An asparagine at the start of a short helix is the most distinctive residue of this site on a DUF7662 domain-containing protein from Caulobacteraceae. The binder is an antibody Fv, and both of its chains meet that asparagine.

Target: MGKYDPLRDYLRRQQAGEFELTFAEIERKLGALLPNSANRPQWWTNVTDPSGSNVQREAWRAAGFEAFLVAGRDRVRFRRVQ

Starting design: VH: QVQLKESGPGLVAPSQSLSITCTVSGFSLTDYRVNWVRQPPGKGLEWLGMISSIEIKAYNSALKSRLSISKDNSKSQVFLKMNSLHTDDTARYYCARIQMMTLAYWGQGTTLTVSS VL: DIQMTQSPASLSASVGETVTITCRASGNIDGQLAWYQQKQGKSPQLLVYYADKLLDGVPSRFSGSGSGTQYSLKINSLQPEDFGSYYCQHNEDYPWTFGGGTKLEIK

Modelled complex:
Amino acid sequence: MGKYDPLRDYLRRQQAGEFELTFAEIERKLGALLPNSANRPQWWTNVTDPSGSNVQREAWRAAGFEAFLVAGRDRVRFRRVQ
Amino acid sequence: QVQLKESGPGLVAPSQSLSITCTVSGFSLTDYRVNWVRQPPGKGLEWLGMISSIEIKAYNSALKSRLSISKDNSKSQVFLKMNSLHTDDTARYYCARIQMMTLAYWGQGTTLTVSS
Amino acid sequence: DIQMTQSPASLSASVGETVTITCRASGNIDGQLAWYQQKQGKSPQLLVYYADKLLDGVPSRFSGSGSGTQYSLKINSLQPEDFGSYYCQHNEDYPWTFGGGTKLEIK
């Protein structure tokens, strides 16, 4: 059971092709806190980072989404890529 | 103005339980995370745990089985409980609020002595 | 969990000297590192966040640097008010941990 599996499963159940979640909503779904790096847009990009964390990216990518940090807020936009 | 103030029992016997209260003002517990840190006399800082605005909690891994953090948003209070006290739990206990995901605001701390 | 190894544990220096304190993380913390100063009998005070950003009001003789797992705090031209204890802390994923501290004493 990976830390981000609950987010993947939640995203797989969504019908909408685009929506937003706050950090608090994401943390509630995970039952765990996001790392401080999640405040950086790069943490949410779909580009694999060989020197950083990629397990979170695999969660929304496996659900068929990409993610974007909404500028100036602790909100994340999820958009279906399929 | 952001302020945090710890209050606790001062002296507790070994094997008993501790309850320390952090009373905050100048901000809402529905908006900010609060962390607990302790410092034994003459020693370094040890992070104990935190409670988020939505009551997600994280704890020091070595102490997790003995710690419980809770809060009452309406009273602006955060509570630290620790069970099965040892003499090496003697320390100054602080609560702190984050800013920019760092511990920018600290209380003055309250001393706990664990002794027979 | 990420462990922070801070060195040296103690340091004696004279006013006017330059000193460097180092911290090593047991895993990548991606610049999520803070430095705190604690004067005797007082609560810790934040000096540096995000590894190299000084909190407003902190004198420019302090500077933080580092990336990945290696970080340092440099204090140029030490002043009498700089003596005390210094702690690093990673603030990446929970749980957070502090370094063991550095006690900076006047020689």
């Amino acid at each position: 059971m990976g830390k981000y599996d609950p987010l993947r499963d939640y995203l797989r159940r969504q019908q909408a092709g685009e929506f937003e979640l706050t950090f608090a909503e994401i943390e509630r779904k995970l039952g765990a806190l996001l790392p401080n790096s999640a405040n950086r847009p790069q943490w949410w990009t779909n580009v694999t980072d060989p020197s950083g964390s990629n397990v979170q990216r695999e969660a929304w990518r496996a659900a068929g989404f990409e993610a974007f940090l909404v500028a100036g807020r602790d909100r994340v936009r999820f958009r279906r890529v399929q | 103005q952001v302020q945090l103030k710890e209050s606790g029992p001062g002296l507790v016997a070994p094997s008993q339980s501790l309850s320390i209260t952090c009373t905050v003002s100048g901000f809402s517990l529905t908006d900010y995370r609060v962390n607990w840190v302790r410092q034994p006399p003459g020693k370094g800082l040890e992070w104990l745990g935190m409670i988020s605005s939505i009551e997600i909690k994280a704890y020091n891994s070595a102490l997790k089985s003995r710690l419980s953090i809770s809060k009452d948003n309406s009273k602006s209070q955060v509570f630290l409980k620790m069970n099965s006290l040892h003499t090496d739990d003697t320390a100054r206990y602080y609560c702190a609020r984050i800013q920019m995901m760092t511990l920018a605001y600290w209380g003055q701390g309250t001393t706990l002595t664990v002794s027979s | 969990d990420i462990q922070m190894t801070q060195s040296p544990a103690s340091l004696s220096a004279s006013v006017g000297e330059t000193v460097t304190i180092t911290c090593r993380a047991s895993g990548n913390i991606d610049g999520q590192l803070a430095w705190y100063q604690q004067k005797q009998g007082k609560s810790p005070q934040l000096l540096v966040y995000y590894a190299d950003k000084l909190l407003d009001g902190v004198p420019s003789r302090f500077s933080g640097s580092g990336s990945g797992t290696q970080y340092s705090l440099k204090i140029n031209s030490l002043q009498p008010e700089d003596f005390g204890s210094y702690y690093c802390q990673h603030n990446e994923d929970y749980p957070w941990t502090f370094g063991g501290g550095t006690k900076l004493e006047i020689k």

All structures and binding outcomes here are computed, not measured. Numbering is sequential along each chain; binder residues are marked VH or VL, and unmarked residues belong to the target. The starting design is the first lead.

## Design 1

VH I54L alters a CDR-H2 isoleucine that rests against Ala24 and Arg28. According to the structural model, the substitution decreases binding. The variant cannot be placed reliably, so no new contacts can be read; isoleucine's β-branched shape may fit this helix better.

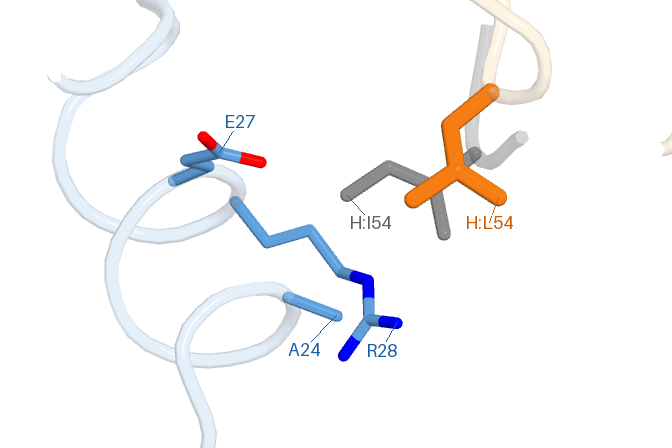
VH I54L beside Ala24, Glu27 and Arg28, with the old side chain gray, the new one orange and the target blue. Throughout, dashed lines are the polar contacts of just the one model drawn; the text counts only contacts that most of the models share.

## Design 2

VL Y50V+N91E replaces a CDR-L2 tyrosine with no lasting target contact and a CDR-L3 asparagine whose backbone hydrogen-bonds to Asn36. Our calculations indicate that the pair is neutral toward complex formation. VL Val50 makes no stable contact, and VL Glu91 keeps the backbone bond, which probably explains the tolerance. The lead is unchanged.

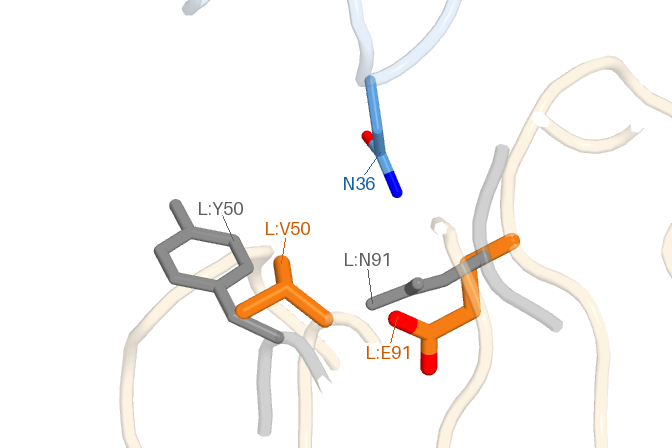
VL Y50V+N91E with Asn36.

## Design 3

VL Y50H+W96Y changes two aromatic residues, neither consistently touching the target. The modeled complex suggests that the pair tightens binding, and it becomes the current lead. VL Tyr96 hydrogen-bonds to Asn36, and VL Asp30 gains a bond to Ser37, while VL His50 finds no partner. The tyrosine hydroxyl is a plausible cause, although neither substitution is tested alone.

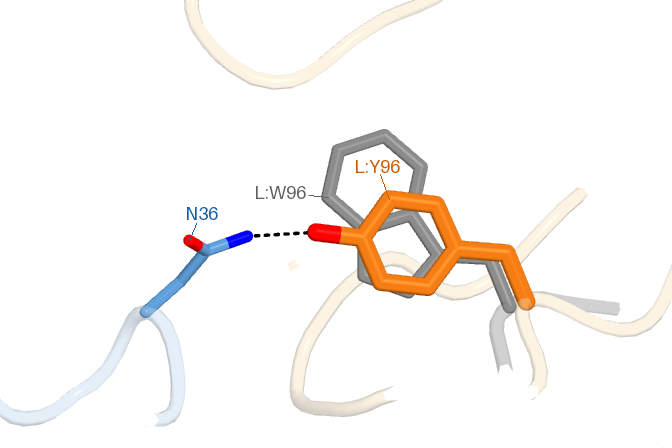
VL W96Y with Asn36.

## Design 4

VL D93N removes a CDR-L3 charge that pairs with Lys3, on a side chain that also lies against Pro35. Binding is predicted to improve greatly, and this design becomes the current lead.

VL Asn93 only grazes Asn36, but the pose shifts. VH Arg33 forms a salt bridge with Glu27, the VH Thr30 backbone bonds to Arg28, and VH Ile54 takes over from VH Ile56 against Glu27. VH Met50 and VH Ser52 cease to pack against Leu33. Losing the Lys3 tether may free the Fv to settle into a better orientation.

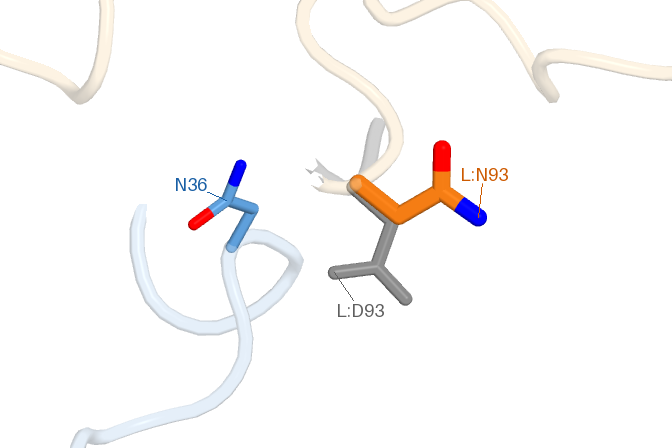
VL D93N with Asn36, the earlier binder laid onto the new pose.

## Design 5

VH M100L+VL Q32T changes two residues at Asn39. The CDR-H3 methionine lies against Asn39, Gly72 and Arg73, its backbone bonding to Asn39 and Asp74; the CDR-L1 glutamine hydrogen-bonds to Asn39. Relative to the current lead, the variant is a far poorer predicted binder.

VH Leu100 keeps the backbone bonds but loses the packing against Gly72 and Arg73. VL Thr32 no longer bonds to Asn39. The bonds that VH Gln99 makes to Gly72 and VL His50 to Asn39 in the lead also disappear. Both replacements may be too short, but their effects cannot be separated.

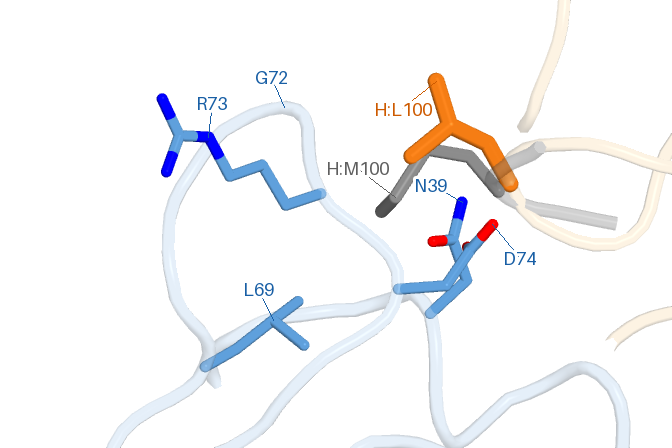
VH M100L with Asn39, Leu69, Gly72, Arg73 and Asp74.

## Design 6

VH R33K replaces the CDR-H1 arginine that pairs with Glu27, leans on Leu33 and hydrogen-bonds to Asn36. According to the structural model, binding decreases sharply. Lysine retains only the salt bridge, and VL His50 loses its bond to the Asn39 backbone. Charge alone appears insufficient; the broad, flat guanidinium group can engage several neighbors at once.

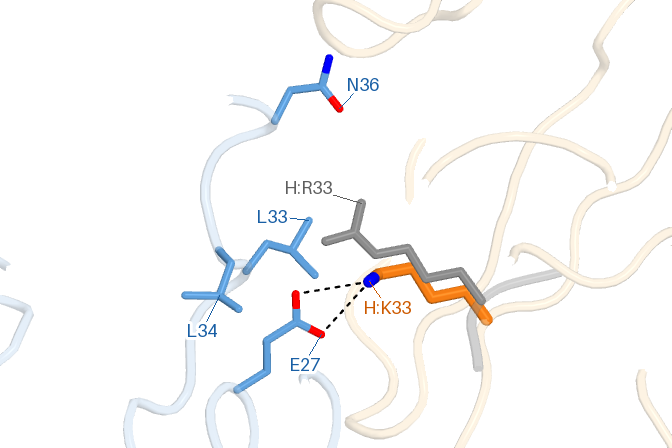
VH R33K with Glu27, Leu33, Leu34 and Asn36.

## Design 7

VH R33W+VL N93V changes the same arginine along with the asparagine that grazes Asn36. Our calculations indicate that the pair strongly disfavors complex formation. No dependable pose emerges. Given the lysine result, loss of the arginine is the likelier cause, though the valine may contribute.

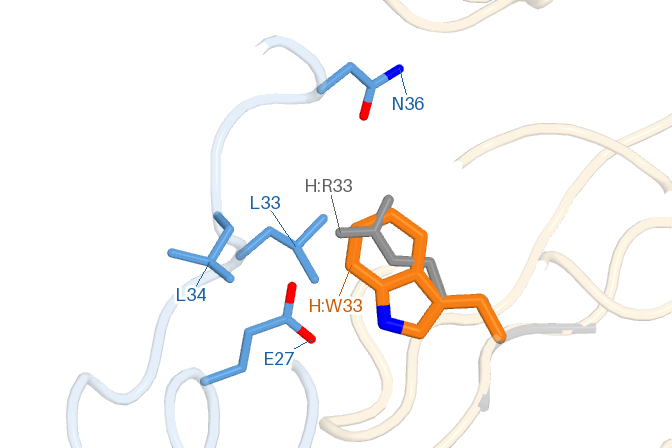
VH R33W laid onto the earlier pose, with Glu27, Leu33, Leu34 and Asn36.

## Design 8

VH Y32M+VL Y94R replaces tyrosines in CDR-H1 and CDR-L3 that brush Asp74 and Asn36, respectively. The modeled complex suggests much looser binding. VH Met32 has no persistent contact, VL Arg94 just reaches Leu33, and VH Met100 stops packing against Asn39. These small changes hardly explain the outcome; one or both rings may support the binding loops.

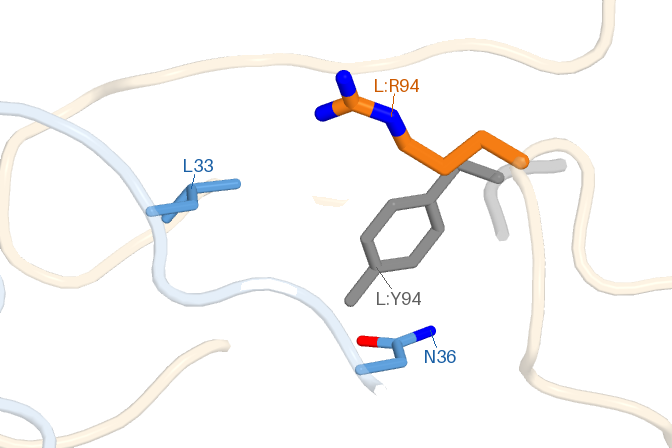
VL Y94R with Leu33 and Asn36.

## Design 9

VL G31Q+Q32Y alters a CDR-L1 glycine at the edge of Arg40 and the glutamine bonded to Asn39. The pair is predicted to hurt binding severely. VL Gln31 remains marginal, while VL Tyr32 lies against Asn36, Ser37 and Arg40 and bonds to Arg40. However, Asn39 loses its bonds to VL residues 32 and 50 and its packing with VH Met100. The new contacts apparently cannot compensate, and replacing glycine may also strain the loop.

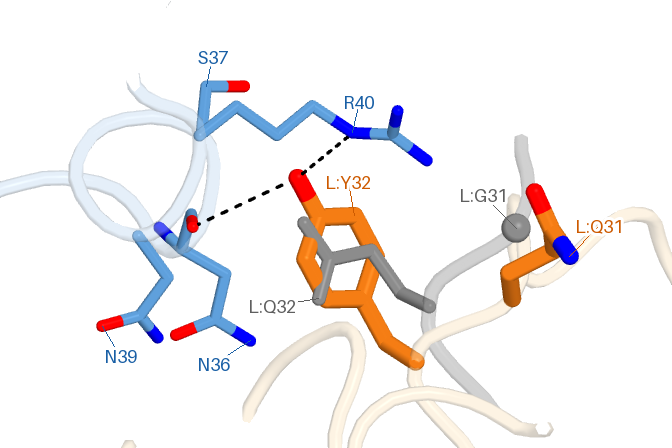
VL G31Q+Q32Y with Asn36, Ser37, Asn39 and Arg40.

## Design 10

VH S52D replaces a CDR-H2 serine in slight contact with Leu33. Relative to the current lead, the substitution makes a far poorer binder in the model. The aspartate packs against Leu33 but sits close to Glu27. Repulsion between the carboxylates probably outweighs a new salt bridge from VH Asp31 to Arg28.

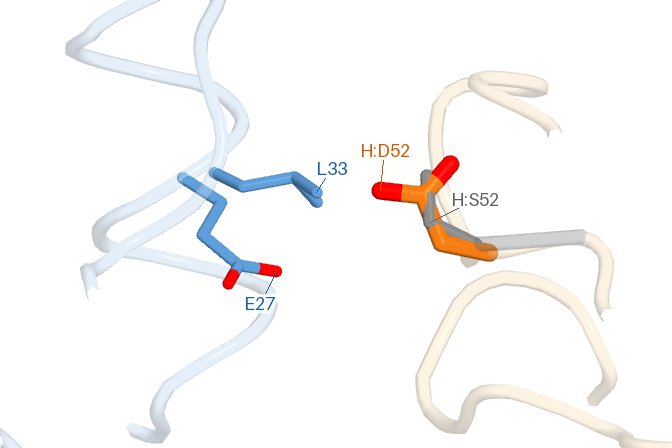
VH S52D with Glu27 and Leu33.

## Design 11

VH I98S+VL D30N changes a CDR-H3 isoleucine that skims Asp74 and a CDR-L1 aspartate whose backbone bonds to Arg40. According to the structural model, the pair increases binding, and it becomes the current lead. VH Ser98 still skims Asp74, and VL Asn30 keeps only a glancing contact with Arg40. The contacts do not explain the gain, and neither substitution can be credited individually.

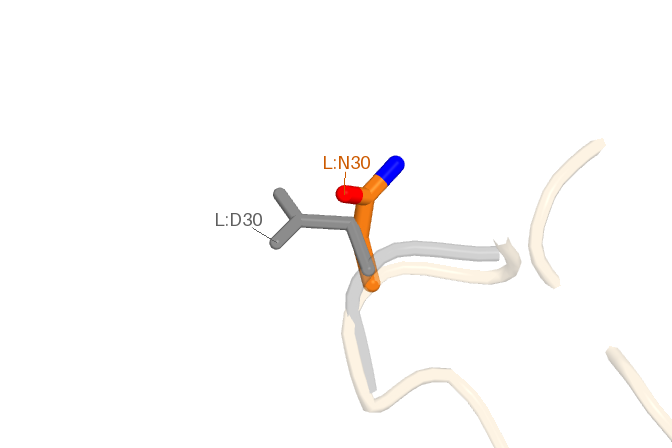
VL D30N, with no target residue near enough to be drawn.

## Design 12

VL Q32G+E92Y replaces the glutamine bonded to Asn39 and a CDR-L3 glutamate that brushes Asn36. Our calculations indicate that the pair disfavors complex formation. VL Tyr92 remains peripheral, and glycine has no side chain to offer Asn39. That missing bond is the likely cost.

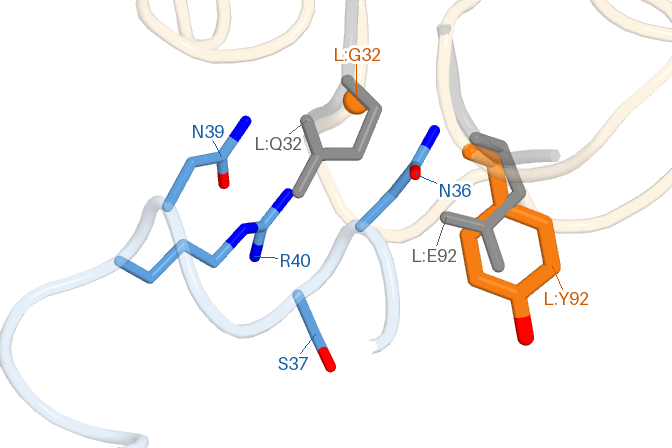
VL Q32G+E92Y with Asn36, Ser37, Asn39 and Arg40.

## Design 13

VH E55D+A58E changes two CDR-H2 residues without regular target contacts. The modeled complex suggests that binding does not change. Neither new side chain engages the target, which presumably makes acids tolerable here. The lead is retained.

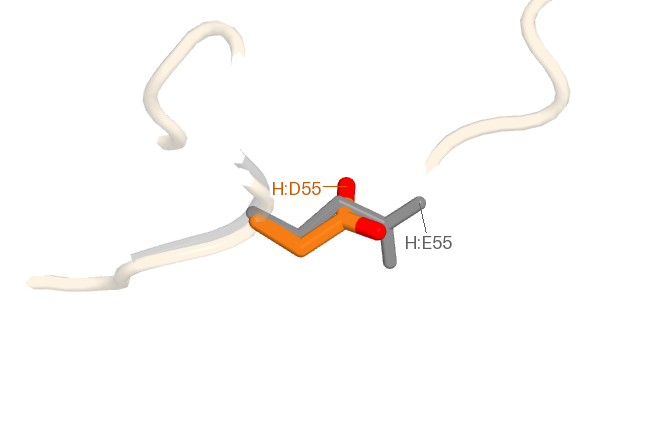
VH E55D, with no target residue within drawing range.

## Design 14

VH A58E+VL E92Y combines substitutions at the noncontacting alanine and the glutamate that brushes Asn36. The pair makes no appreciable difference to predicted binding, and the lead stays. VH Glu58 remains clear of the target and VL Tyr92 scarcely meets Asn36. This points to VL Q32G as the cause of the loss in design 12.

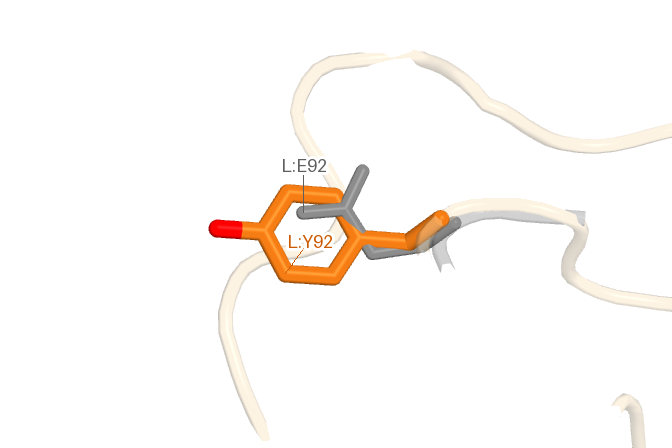
VL E92Y, with no target residue close enough to appear.

## Design 15

VH T30A+D31H changes the CDR-H1 threonine whose backbone bonds to Arg28 and an aspartate lightly touching Ala24 and Arg28. Relative to the current lead, the variant is a poorer predicted binder. VH Ala30 keeps the backbone bond, and VH His31 bonds to Thr22 and rests against Glu25, but VH Arg33 loses its packing with Leu33. That loss, or removal of an acid near Arg28, may be responsible.

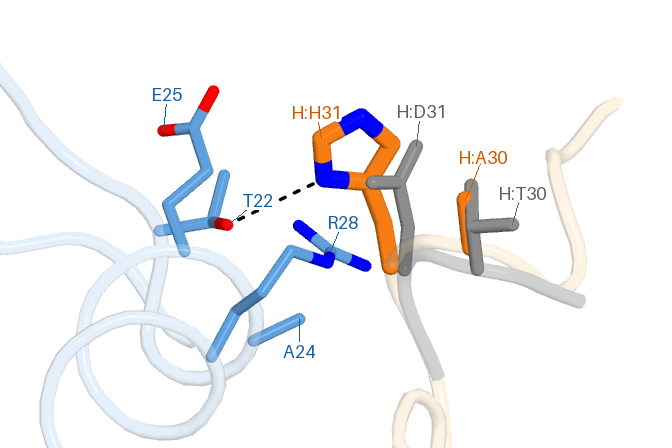
VH T30A+D31H with Thr22, Ala24, Glu25 and Arg28.

## Design 16

VH T30V+D31E changes the same two residues beside Arg28. According to the structural model, binding is essentially unaffected, so the lead stands. VH Val30 preserves the backbone bond. VH Glu31 bonds to Thr22 and forms a salt bridge with Arg28, but proximity to the like-charged Glu25 may cancel the benefit.

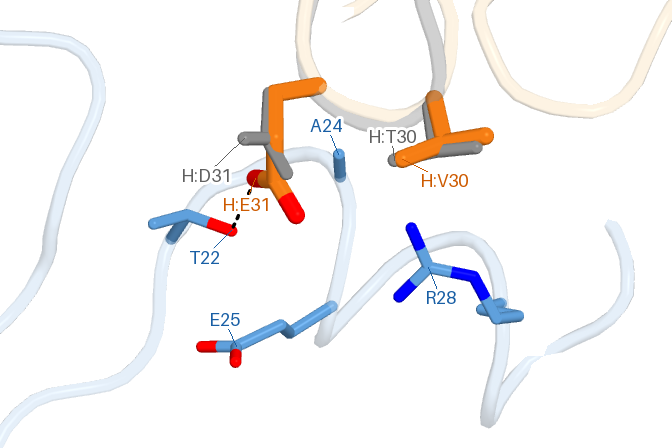
VH T30V+D31E with Thr22, Ala24, Glu25 and Arg28.

## Design 17

VH R33W alone replaces the arginine, which in the current lead pairs with Glu27 and leans on Leu33. Our calculations indicate that it strongly disfavors complex formation. The pose is again uncertain, so this substitution could by itself account for design 7. The bulky, neutral indole presumably cannot reproduce arginine's fit or charge pairing.

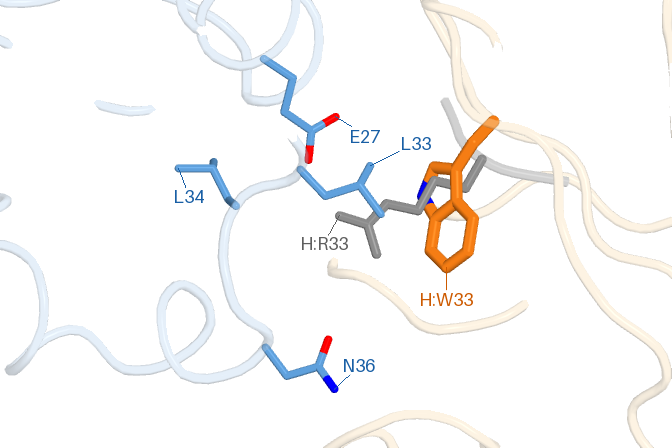
VH R33W with Glu27, Leu33, Leu34 and Asn36.

## Final design and target preferences

The best design overall is design 11, carrying VH I98S and VL D30N+Y50H+D93N+W96Y. It is predicted to bind far better than the starting design, with a confidently modeled interface.

Final design: VH: QVQLKESGPGLVAPSQSLSITCTVSGFSLTDYRVNWVRQPPGKGLEWLGMISSIEIKAYNSALKSRLSISKDNSKSQVFLKMNSLHTDDTARYYCARSQMMTLAYWGQGTTLTVSS VL: DIQMTQSPASLSASVGETVTITCRASGNINGQLAWYQQKQGKSPQLLVYHADKLLDGVPSRFSGSGSGTQYSLKINSLQPEDFGSYYCQHNENYPYTFGGGTKLEIK

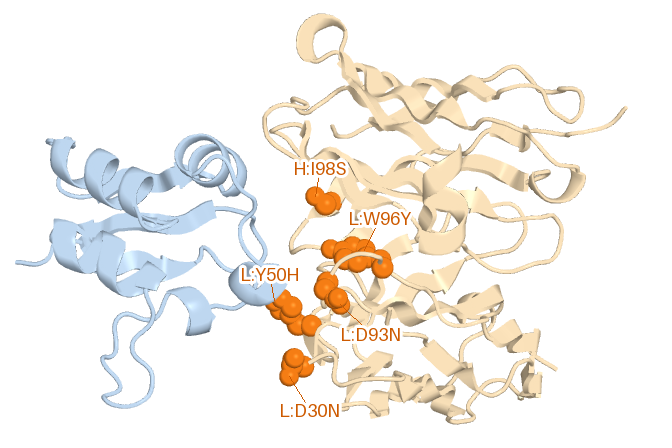
The final complex, with the target pale blue, the binder pale orange and the side chains that differ from the start as orange spheres.

The predictions favor arginine at VH 33, pairing with Glu27 and packing against Leu33, flanked by isoleucines at VH 54 and 56 over the stretch from Glu27 to Leu33. In CDR-H3, they favor the flexible VH Met100 against Asn39, Gly72 and Arg73, with VH Met101 covering Phe23, Asn36 and Asn39 and VH Gln99 bonding to the Gly72 backbone. The target's asparagines are best served by hydrogen-bonding side chains: VL Tyr96 for Asn36, and VL Gln32 and VL His50 for Asn39. Contacts made through the backbone at VH 30 and VL 91 survive the side-chain changes tried.

The predictions also favor neutral asparagine over aspartate at VL 93. They argue against lysine or tryptophan at VH 33, leucine at VH 54, an acid at VH 52 beside Glu27, replacing the VH Tyr32 and VL Tyr94 rings together, and trading the bonds around Asn39 for new contacts elsewhere.